The target is CD209 antigen-like protein E from Ovalentaria, possibly a single domain of it: LLCPTHWRYFKTKCYFVSTVKKNWTESRRACISEGADLVIINNHEEQSFVHGMLHKDQNAWIGLTDSLTEGVWMWVDKTPVTKSYWLPGQPNNYRGQDCGEMVQTDSGGKWNDDGCFSQQLWICEK

The starting binder is a 121-residue nanobody (VHH): QVQLQESGGGLVQAGGSLRLSCAASGTLPNIIMSGWYRQAPGKEREFVAAILYNGKIIYADSVKGRFTISRDNAKNTVYLQMNSLKPEDTAVYYCAVFRRNRDTGEIEGYWGQGTQVTVSS

The site is a stretch of target loops from Leu68 to Thr82. In the starting design, binder CDR2 covers one end: Leu52 rests on target Thr69, Tyr53 on Thr69 and Val72, and Lys56 hydrogen-bonds to the Leu68 backbone. CDR3 covers the other, with Phe98 against target Thr79, Pro80 and Thr82, and Ile107 against Thr82. Met33 of CDR1 also meets Pro80. From the binder framework, Tyr37 hydrogen-bonds to the backbone of target Lys78, Phe47 leans on that lysine, and Glu44 forms a salt bridge with target Lys13.

All structures and binding effects described here are computed predictions, not laboratory measurements. Numbering runs sequentially along each chain rather than by an antibody scheme. Each variant is built from, and compared with, the best design so far, called the template.

## Variant 1: T104P

T104P, in CDR3, is predicted to be harmless but brings no gain, so it is not kept. Neither threonine nor proline holds a lasting contact with the target, which may explain why a more rigid residue is tolerated here.

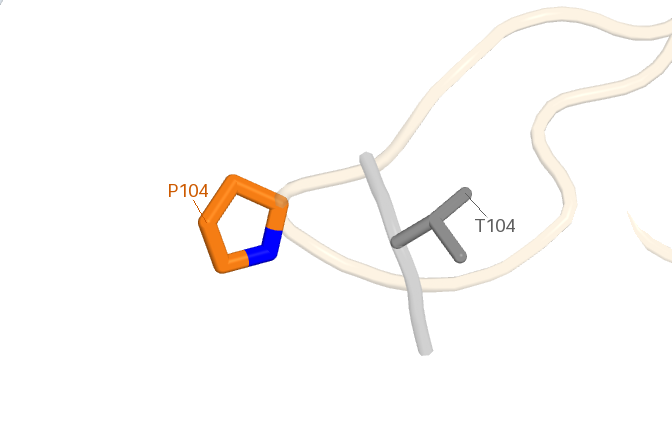
T104P, with the old binder laid onto the new pose, the old side chain gray and the new orange; target residues, blue in close-ups, are too distant to appear. Only one of the repeated predictions is pictured each time, with dashes for its possible hydrogen bonds; the text follows the consensus of the predictions, so the two can differ.

## Variant 2: L52M and F98M

Combining L52M in CDR2 with F98M in CDR3 gives a large predicted loss. Binder Leu52 had met target Thr69, and Phe98 had covered Thr79, Pro80 and Thr82; now the nanobody cannot be reliably placed. Flexible methionines may fit these surfaces poorly, but the two effects cannot be separated.

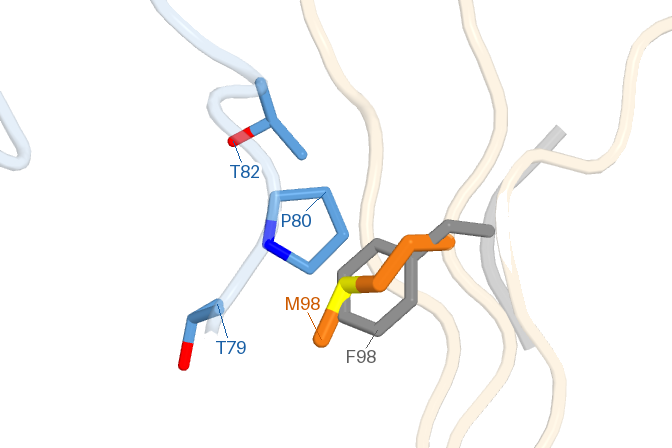
F98M beside target Thr79, Pro80 and Thr82, with the variant laid onto the template's pose.

## Variant 3: F98L

F98L alone scores far below the template. The contacts of binder Phe98 around target Pro80 give way to an uncertain binding mode. Aromatic rings stack well against proline, and leucine, though hydrophobic, probably lacks the broad, flat face this spot needs.

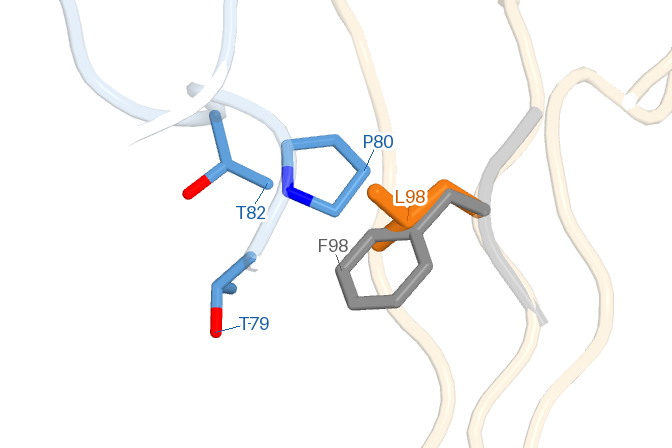
F98L, overlaid on the template's pose, with target Thr79, Pro80 and Thr82.

## Variant 4: I32L and F98M

With I32L in CDR1 alongside F98M, the design comes out far behind in the prediction and finds no dependable position on the target. Binder Ile32 only grazes target Val72 and Pro80 in the template, so removal of the Phe98 ring is the likelier cause.

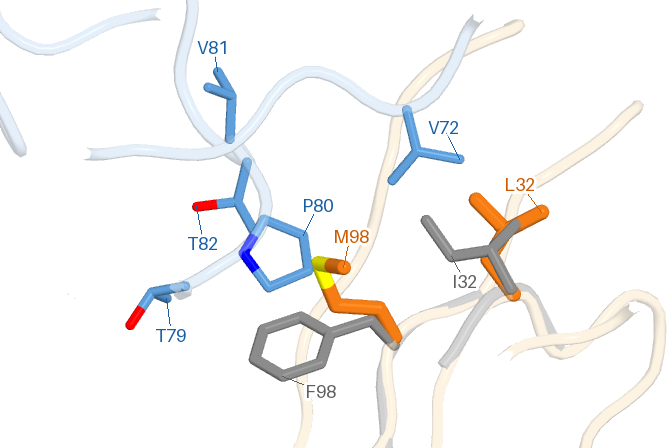
F98M and I32L, overlaid on the template's pose, with target Val72, Thr79, Pro80, Val81 and Thr82.

## Variant 5: R100S

The CDR3 substitution R100S is predicted to be very harmful. Binder Arg100 only brushes target Gly71, yet with serine no convincing complex emerges. So slight a contact does not explain the size of the loss.

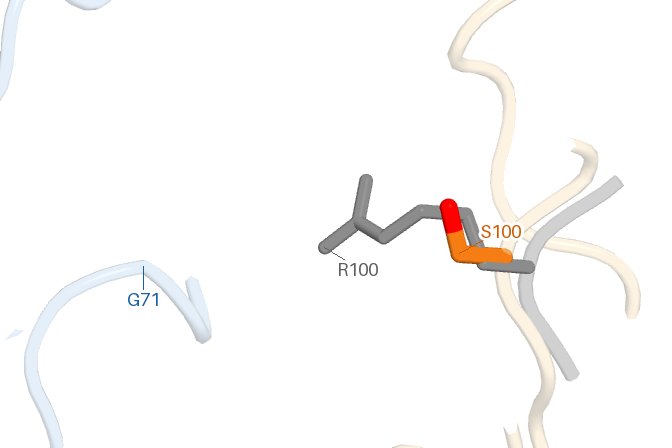
R100S near target Gly71.

## Variant 6: I32L

On its own, I32L scores about level with the template and is not carried forward. The binder's faint touch on target Val72 and Pro80 fades at no evident cost. This strengthens the inference that F98M causes the loss in variant 4.

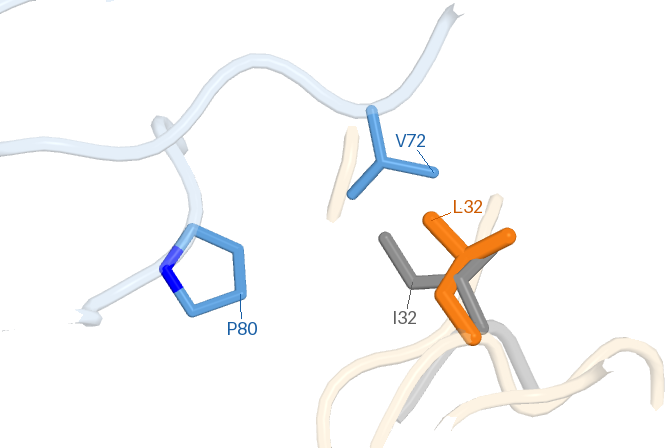
I32L with target Val72 and Pro80.

## Variant 7: I107H

I107H, in CDR3, brings a large predicted loss. Binder Ile107 sits against target Thr82, whereas the histidine variant has no well-defined placement. A polar, planar ring may be a poor replacement for a branched hydrocarbon, which can nestle against threonine's methyl group.

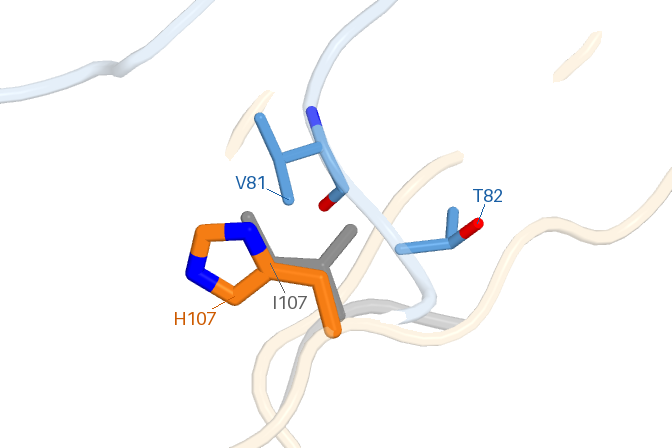
I107H beside target Val81 and Thr82.

## Variant 8: L52N and I107L

Predicted affinity is much lower when L52N and I107L come together. They alter the binder's contacts with target Thr69 and Thr82 respectively, and the modelled complex becomes unreliable. Asparagine makes a nonpolar contact polar, while leucine moves a branch point; either could contribute.

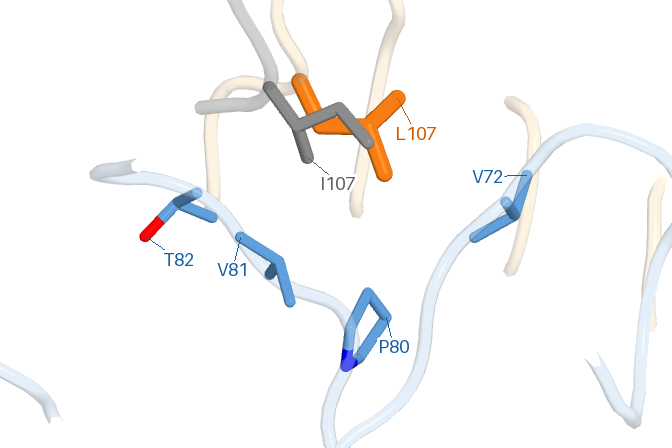
I107L with target Val72, Pro80, Val81 and Thr82.

## Variant 9: G109I

G109I, in CDR3, falls far behind in the prediction. Binder Gly109 lies just within reach of target Thr82, and with isoleucine the nanobody has no clear seat. There may be no room for a side chain, or the loop may need glycine's backbone freedom.

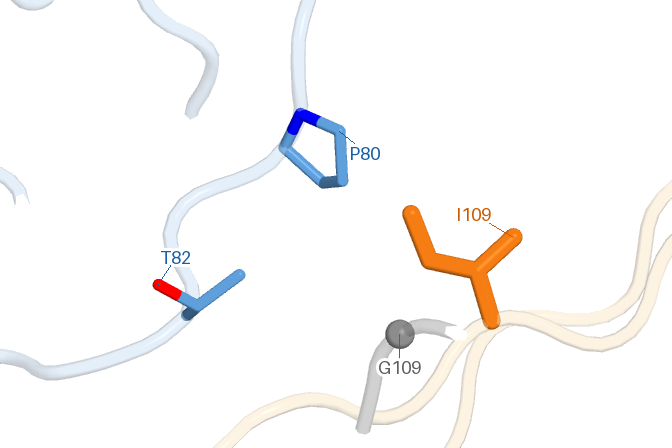
G109I near target Pro80 and Thr82.

## Variant 10: L52F

L52F scores far above the starting design and becomes the template. Where binder Leu52 reached only target Thr69, phenylalanine also reaches Val72 and Met74. The larger ring plausibly covers a hydrophobic patch that leucine left partly exposed.

Contacts shift elsewhere too. Target Thr79 now lies against binder Tyr37 instead of Phe98, and the salt bridge from binder Glu44 to target Lys13 disappears, suggesting that it is dispensable.

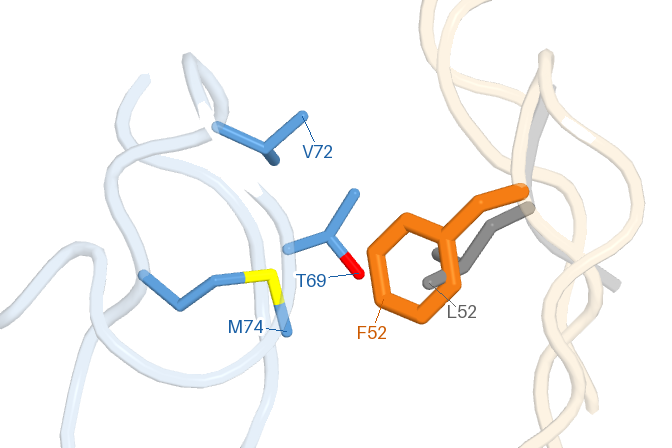
L52F with target Thr69, Val72 and Met74.

## Variant 11: F52Y and G109T

Together, F52Y and G109T are predicted to be very harmful, so the Phe52 template stays. No trustworthy arrangement of the chains remains. Tyrosine adds a hydroxyl to the ring that met target Thr69, Val72 and Met74, and threonine adds bulk near Thr82. The glycine substitution is suspect given G109I, but neither change is isolated.

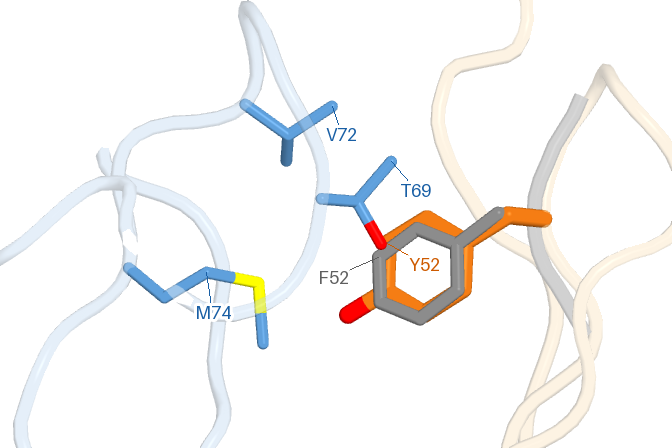
F52Y, overlaid on the template's pose, with target Thr69, Val72 and Met74.

## Variant 12: R102S and E106T

The CDR3 pair R102S and E106T comes out ahead in the prediction, and both join Phe52 in the template. Neither position engages the target consistently, before or after, so contacts do not explain the gain. Trading long, charged side chains for small polar ones might influence the loop's shape, though neither substitution can be credited alone.

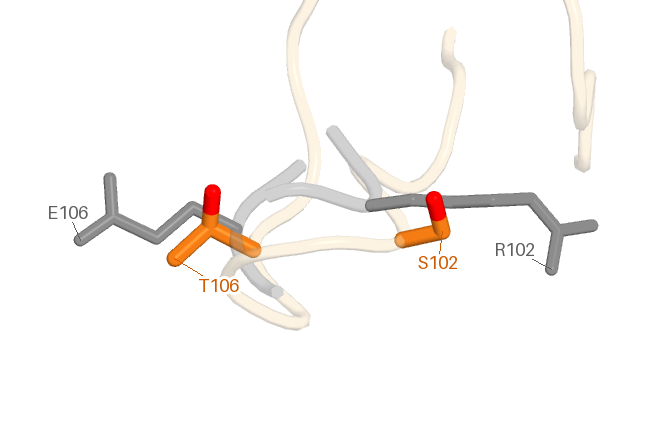
E106T and R102S, with no target residue near enough to draw.

## Variant 13: Y53I and F98I

Y53I with F98I produces a large predicted loss. In the template, binder Tyr53 lies on target Thr69 and Val72 and hydrogen-bonds to the Glu70 backbone, while Phe98 covers Pro80 and Thr82. With isoleucines, the docking is uncertain. This fits the other losses at position 98, although Y53I may share the blame.

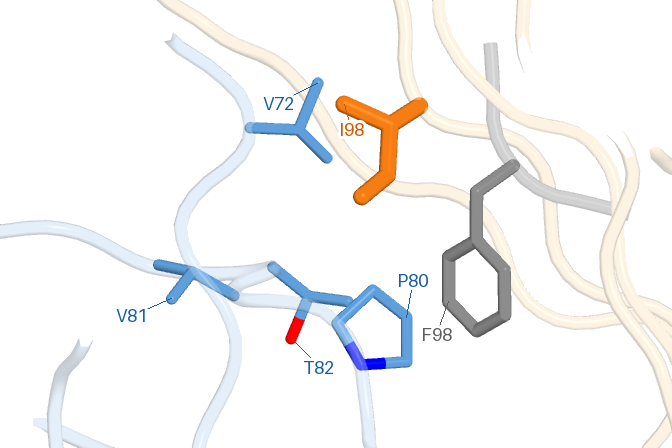
F98I with target Val72, Pro80, Val81 and Thr82.

## Variant 14: R100N and I107L

Predicted affinity is lower with R100N and I107L, and neither is kept. In the current template, binder Arg100 hydrogen-bonds to the backbone of target Gly71; the shorter asparagine makes no lasting contact. Binder Leu107 still meets target Thr82, while binder Tyr37 loses touch with Thr79. Alongside R100S, this suggests that arginine's reach matters, without clearing I107L.

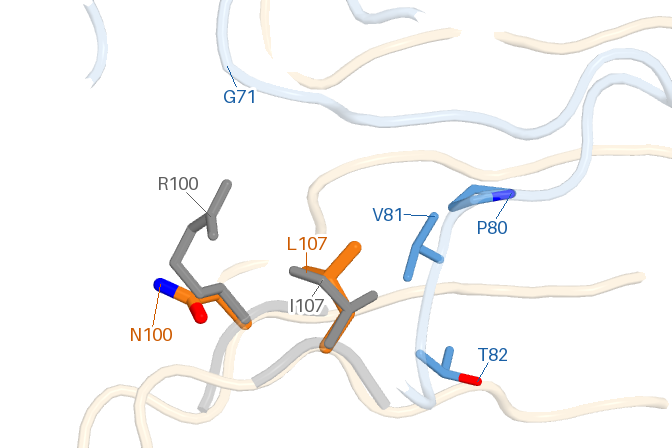
I107L and R100N with target Gly71, Pro80, Val81 and Thr82.

## Variant 15: Y53H and I58V

The CDR2 substitutions Y53H and I58V score below the template and are dropped. Binder His53 gives up tyrosine's contacts with target Thr69 and Val72 and its hydrogen bond to the Glu70 backbone. Binder Val58 settles against target Leu68, which isoleucine only skimmed, and Phe52 trades Val72 for Leu68. The new contacts apparently fail to repay those lost, though neither substitution is tested alone.

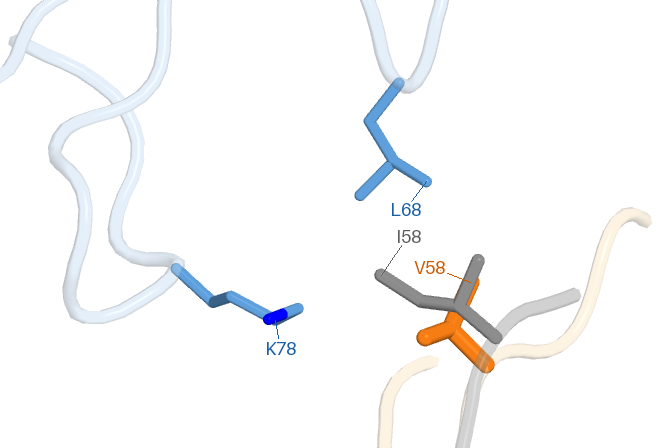
I58V with target Leu68 and Lys78.

## What this target wants

The best design overall carries L52F, R102S and E106T: QVQLQESGGGLVQAGGSLRLSCAASGTLPNIIMSGWYRQAPGKEREFVAAIFYNGKIIYADSVKGRFTISRDNAKNTVYLQMNSLKPEDTAVYYCAVFRRNSDTGTIEGYWGQGTQVTVSS

It scores far above the starting design, and its interface is predicted with moderate confidence.

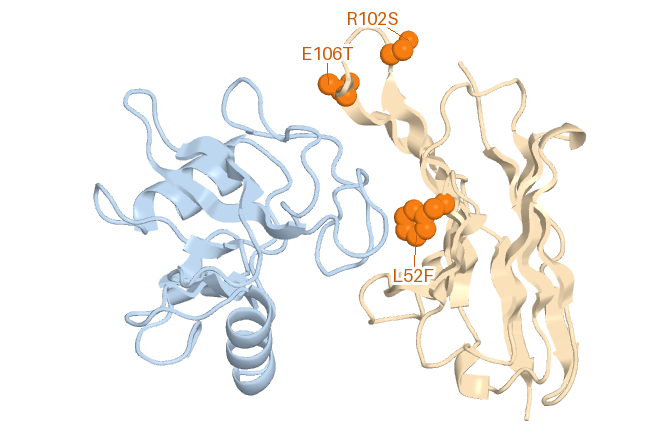
The final complex, with the target pale blue, the binder pale orange and the side chains that differ from the start as orange spheres.

The predictions favor aromatic binder residues on the nonpolar parts of these target loops: Phe52 across Thr69, Val72 and Met74, Tyr53 beside it, and Phe98 on Pro80 and Thr82. Ile107 adds a branched hydrophobic contact with target Thr82. Binder Met33, on target Met74 and Pro80, and Phe47, on Lys78, extend the modelled interface, though neither is varied.

The predicted hydrogen bonds go to the target's backbone and come from long binder side chains: Tyr37 to Lys78, Tyr53 to Glu70, Lys56 to Leu68 and Arg100 to Gly71. The predictions also favor keeping binder Gly109 and, away from the contact surface, the small polar pair Ser102 and Thr106.

They disfavor aliphatic replacements for Phe98, shorter residues at 100, histidine at 107 and added bulk at 109. Methionine, asparagine or tyrosine at 52, isoleucine or histidine at 53, and leucine at 107 also warrant caution, although that evidence comes only from paired substitutions.